User: One residue stands out on this target: a phenylalanine on a strand, greasy and within a binder's reach, with loops on either side. I want to know what a small helical binder should put against it and around it.
Target, the DUF1436 domain-containing protein from Escherichia coli: MNSVKHFPVGCITEVYEYKDYFWVIEKSFQVWPDEGGPTERVALAGSLPVHCTSKDIGDVCLKALLNFNSQKPPYKPWELTELRKLFCSWVGVKNWNSFYKNARYVWVMGDNLGKVEIIPVDNCNLFPYETGINDSAIYVDNGFDSEGLGSGIFKAFKYATNHPDRKK
Starting binder, 77 residues: SKKVENLSKDPIVQKLLSLFKKVMKPKFIEEYRIGFKSWSNGMIKNHLALLYYLFKDKMSEEDIKEVEKQLEKLKKK

Reply: That residue is the target's F29. In the starting model, the binder's H47, L50, L51, L54 and F55, all on its third helix, pack against it. Nearby, the binder's N46 hydrogen-bonds to the backbone of the target's G10 and C11, and its K25 pairs with the target's E35. Every structure and every verdict on binding here is computed from modelled interfaces, not measured, so whether any version really binds is unknown.

User: Start with F to L at position 55. F55 packs on the target's F29, E35 and G36. Could this change weaken the interaction?

Reply: Yes, the prediction is that it weakens it, so the starting design stays the reference. The model gives no reliable placement for L55. Leucine is smaller and has no aromatic ring, which may leave F29 less well covered.

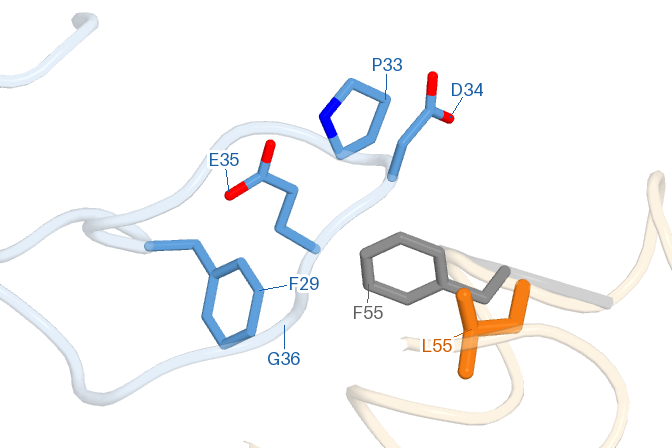
F to L at position 55, with the old side chain in gray, the new one in orange and the target's F29, P33, D34, E35 and G36 in blue. The close-ups each come from a single predicted structure, whose polar contacts are dashed; only those that persist from model to model count as bonds in the text.

User: Next, two changes together: L to K at position 50 and F to L at position 55. L50 packs on the target's F29 and F68, and F55 is as before. Would this pair beat the reference?

Reply: Probably not; it is predicted to fall far short, and the reference stands. Neither new side chain is placed with confidence. A charged lysine is a poor match for two phenylalanines, though the pair can't be split to say how much each change costs.

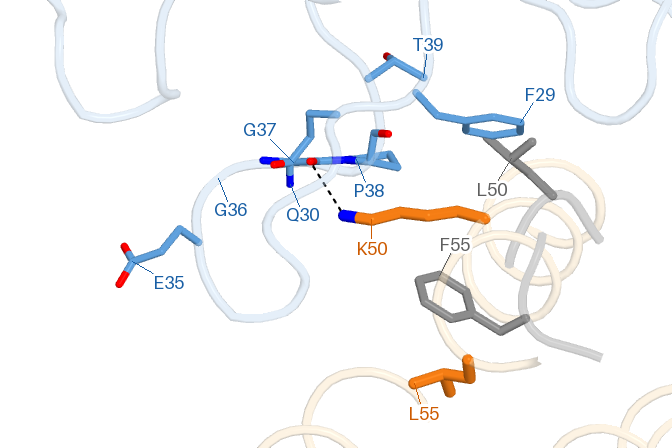
L to K at position 50 and F to L at position 55, near the target's F29, Q30, E35, G36, G37, P38 and T39.

User: Now F to Y at position 28 with M to R at position 43. F28 packs on the target's W32, G36 and G37; M43 packs on its I12, W107 and M109. Does this reduce the predicted affinity?

Reply: No, predicted affinity increases, and by a large margin, so both changes carry forward. Y28 now hydrogen-bonds to the target's E35 while packing on E35, G36 and G37. R43 keeps all three of M43's contacts, despite sitting near a like charge, the target's K27. The polar gain at E35 may help, but the step doesn't show which change matters more.

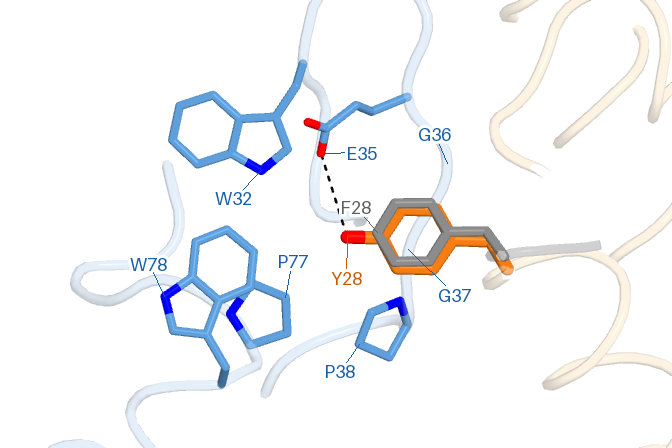
F to Y at position 28, near the target's W32, E35, G36, G37, P38, P77 and W78.

User: At position 35, G to R. The glycine has no steady contact with the target. Is it correct to say this variant outperforms the reference?

Reply: Correct; it is predicted to do better, and R35 joins the reference. The arginine packs on the target's P38. A likely reason is simply that a long side chain reaches a surface glycine could not.

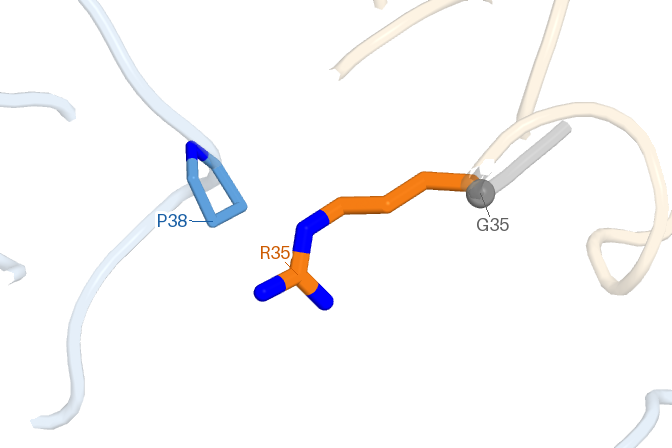
G to R at position 35, beside the target's P38.

User: What about Y back to F at position 28? Y28 hydrogen-bonds to the target's E35 and packs on E35, G36 and G37. Does the variant bind more tightly?

Reply: No, predicted binding is essentially unchanged, so Y28 stays. F28 keeps the packing but loses the hydrogen bond, and the salt bridge between the binder's K25 and the target's E35 goes too. The aromatic ring probably matters more here than the hydroxyl.

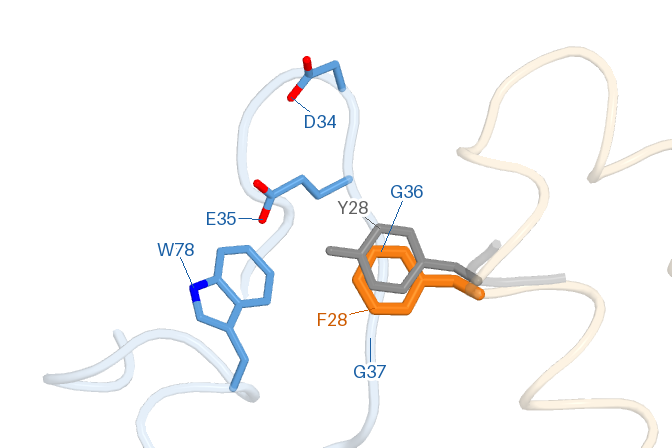
Y to F at position 28, near the target's D34, E35, G36, G37 and W78.

User: Next door, K to Y at position 27 of the binder. That lysine only grazes the target's E35. Could the change weaken the interaction?

Reply: Unlikely; it is predicted to stay similar, and the reference keeps K27. Y27 finds no steady contact. F55 picks up packing on E35 while Y28 loses its hydrogen bond there, a trade that may explain the even result.

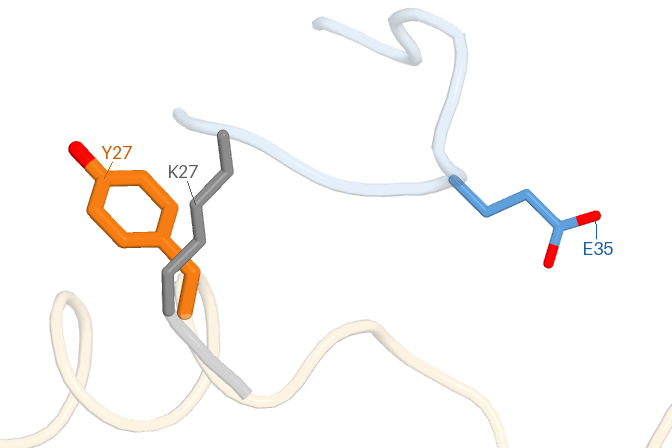
K to Y at position 27, near the target's E35.

User: Two at once: R to L at position 35 and H to L at position 47. R35 packs on the target's P38, and H47 on its F29. Would this version beat the reference?

Reply: Probably not; it is predicted to fall short, so neither change is kept. L35 has no steady contact, and L47 has only a slight one with F29. M24 gains packing on G36, but that apparently doesn't make up for the losses. The two changes can't be judged separately.

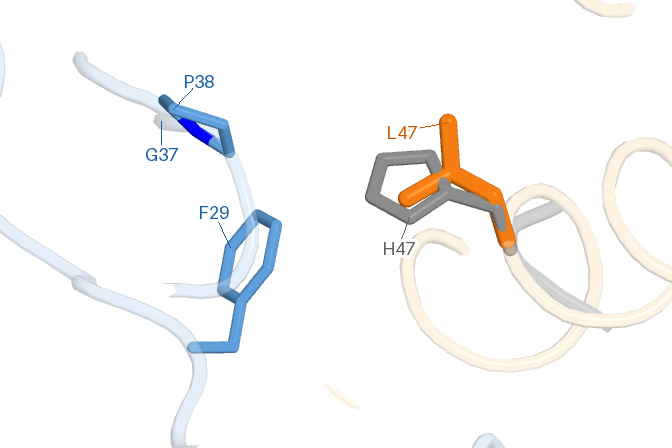
H to L at position 47, near the target's F29, G37 and P38.

User: G to S at position 42 is a small change. The glycine lies close to the target's M109 and E117 with only slight contact. Does serine reduce the predicted affinity?

Reply: Yes, predicted affinity decreases sharply, and G42 stays. Yet S42 gains a hydrogen bond to E117, so the contacts don't explain the drop. Perhaps there is little room for any side chain here.

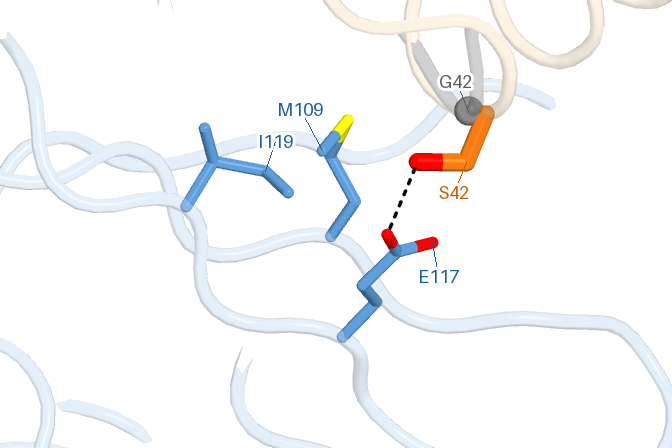
G to S at position 42, near the target's M109, E117 and I119.

User: Back to position 50, this time L to F. L50 now packs on the target's G10, F29 and F68. Is it correct that this variant outperforms the reference?

Reply: Incorrect; it is predicted to do far worse, and L50 remains. F50 reaches V9, G10 and F29 but loses F68, while the binder's L51 and L54 lose their packing on F29. New contacts from M24, Y32 and F55 to G36 don't rescue it. The bulkier ring may crowd its neighbours off F29.

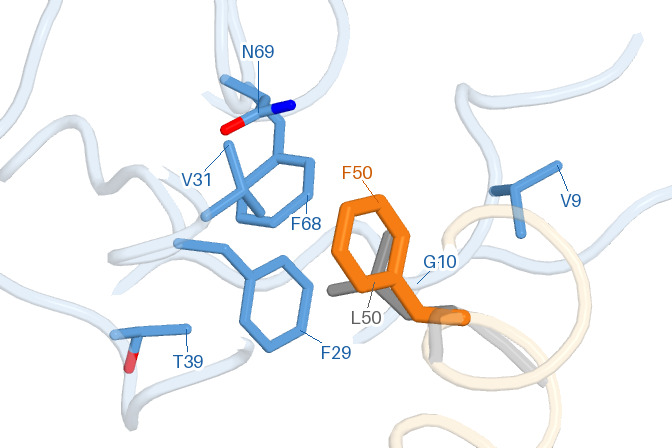
L to F at position 50, near the target's V9, G10, F29, V31, T39, F68 and N69.

User: N to H at position 46, then. The N46 side chain hydrogen-bonds to the backbone of the target's G10 and C11 and packs on G10. Does histidine bind more tightly?

Reply: No; binding is predicted to be much weaker, so N46 is kept. H46 has no dependable position in the model. Histidine is bulkier, and may not fit where asparagine makes those hydrogen bonds.

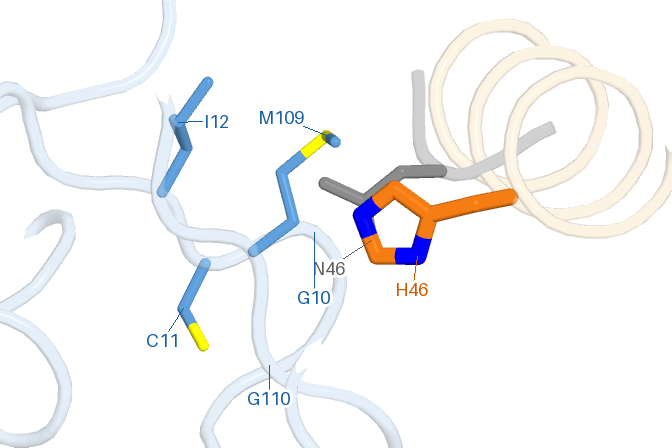
N to H at position 46, near the target's G10, C11, I12, M109 and G110.

User: S to A at position 40 removes a hydroxyl. S40 packs on the target's I119. Could that weaken the interaction?

Reply: Unlikely; it is predicted to strengthen it, and A40 enters the reference. A40 packs on I119, G132 and N134. Elsewhere V4 now packs on N134, M24 on G36 and Y28 on P38. A small nonpolar side chain probably suits I119 better than a polar one.

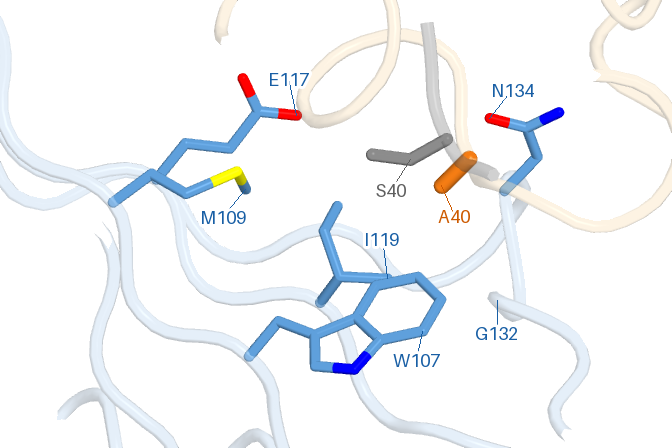
S to A at position 40, near the target's W107, M109, E117, I119, G132 and N134.

User: Another pair: K to I at position 3 and L to F at position 51. K3 lightly touches the target's D135, and L51 its G36. Would the variant beat the reference?

Reply: Probably not; it is predicted to fall far short, and both originals stay. Neither new residue is placed reliably. Isoleucine gives up a positive charge near D135, and phenylalanine adds bulk, but either could be responsible.

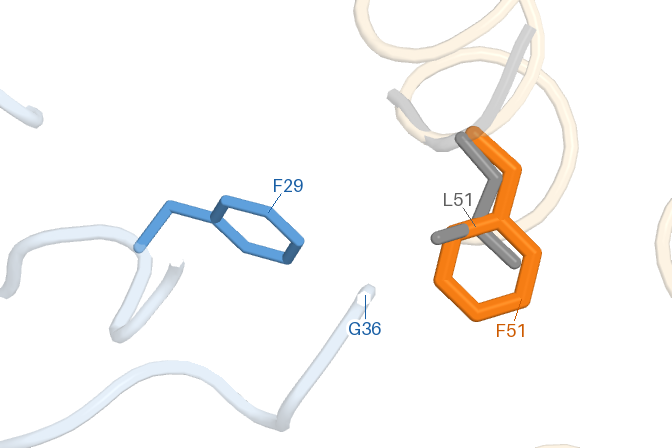
L to F at position 51, with the variant laid onto the earlier design's pose, near the target's F29 and G36.

User: If alanine fits at position 40, consider A to I there. A40 packs on the target's I119, G132 and N134. Does this reduce the predicted affinity?

Reply: Yes, predicted affinity falls steeply, so A40 stays. The model can't settle where I40 goes. Isoleucine is nonpolar too, so size is the likelier problem.

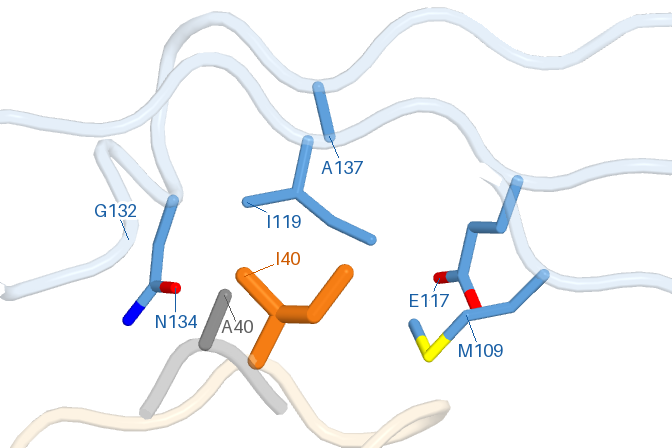
A to I at position 40, near the target's M109, E117, I119, G132, N134 and A137.

User: N to R at position 6: N6 makes only slight contact with the target's N134. Does the arginine variant outperform the reference?

Reply: Incorrect, on these predictions; it does far worse, and N6 is kept. R6 has no trustworthy placement. So light a contact doesn't explain so large a loss, though arginine's length and charge may be hard to accommodate.

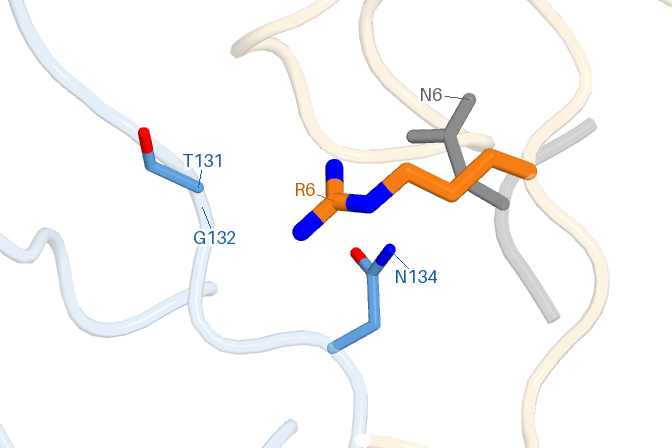
N to R at position 6, near the target's T131, G132 and N134.

User: Now K to E at position 27 with Y to G at position 28. The binder's K27 has no steady contact; Y28 packs on the target's E35, G36, G37 and P38. Is binding tighter?

Reply: No; it is predicted to be far weaker, and the reference is unchanged. Neither new residue is confidently placed. Glycine has no ring to cover that loop, and glutamate brings negative charge towards E35, but the step doesn't separate them.

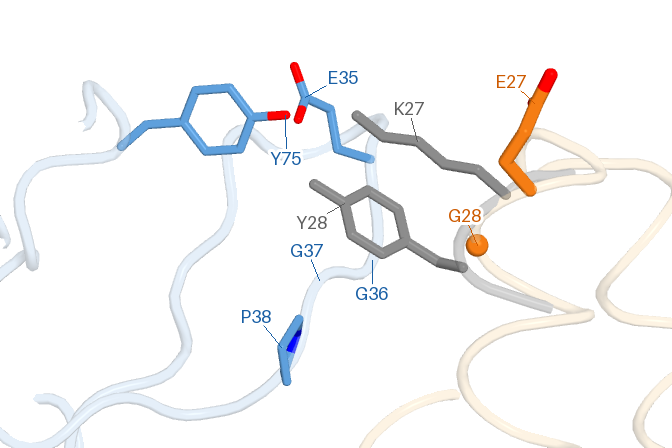
K to E at position 27 and Y to G at position 28, with the variant laid onto the earlier design's pose, near the target's E35, G36, G37, P38 and Y75.

User: And L to S at position 51, where the leucine lightly touches the target's G36. Could this weaken the interaction?

Reply: Yes, the prediction is that it weakens it greatly, so L51 stays. S51 isn't reliably placed either. The slight contact with G36 doesn't account for the loss; a greasy side chain may matter here for the binder's own packing.

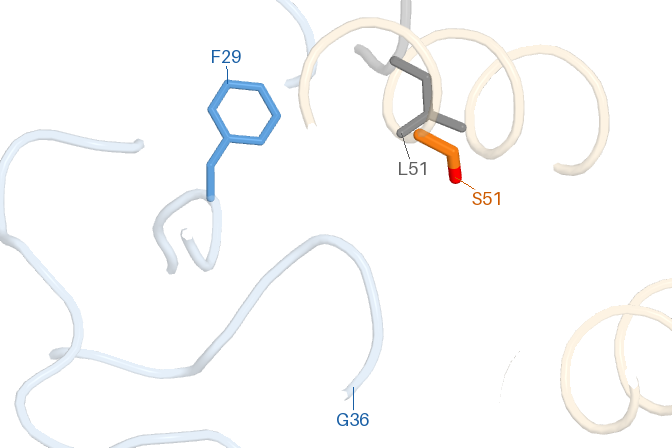
L to S at position 51, near the target's F29 and G36.

User: Which design comes out best overall, and what does it teach?

Reply: The best is the start plus F to Y at position 28, M to R at 43, G to R at 35 and S to A at 40, predicted to be far better than where it began.
Final binder: SKKVENLSKDPIVQKLLSLFKKVMKPKYIEEYRIRFKSWANGRIKNHLALLYYLFKDKMSEEDIKEVEKQLEKLKKK

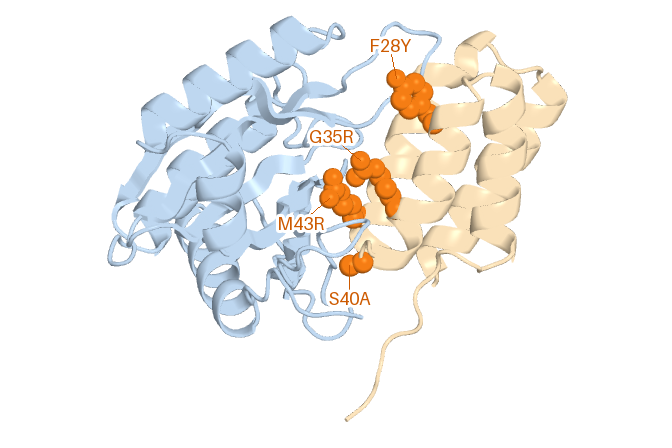
The whole final complex, with the target in pale blue, the binder in pale orange and the side chains that differ from the start as orange spheres.

User: So what does this target want from a binder?

Reply: The predictions favor a greasy core on F29 and F68, built from leucines at positions 50 and 54. Position 50 should stay leucine: phenylalanine fares badly there, and so does lysine, though lysine was tried only alongside another change. Position 51 also favors leucine, and 55 favors phenylalanine.

Beside that core, N46 should keep its hydrogen bonds to the backbone of G10 and C11. Against the loop from E35 to P38, position 28 wants an aromatic ring, with tyrosine and phenylalanine about even. K25 can pair with E35, though losing that salt bridge once cost nothing overall. Arginine at 35 adds cover on P38.

Arginine at 43 looks promising: in the final model it packs on I12, W107 and M109 and pairs with E130. It arrived together with Y28, so its own share is unproven, but going back to phenylalanine at 28 cost nothing, which hints that R43 matters.

Near I119, G132 and N134, keep side chains small: alanine at 40, glycine at 42. The predictions warn against bulk at 40, even a small addition at 42, arginine at 6, and charge set against the phenylalanines. An extra contact alone is no guarantee: serine at 42 gains a hydrogen bond and still falls far behind.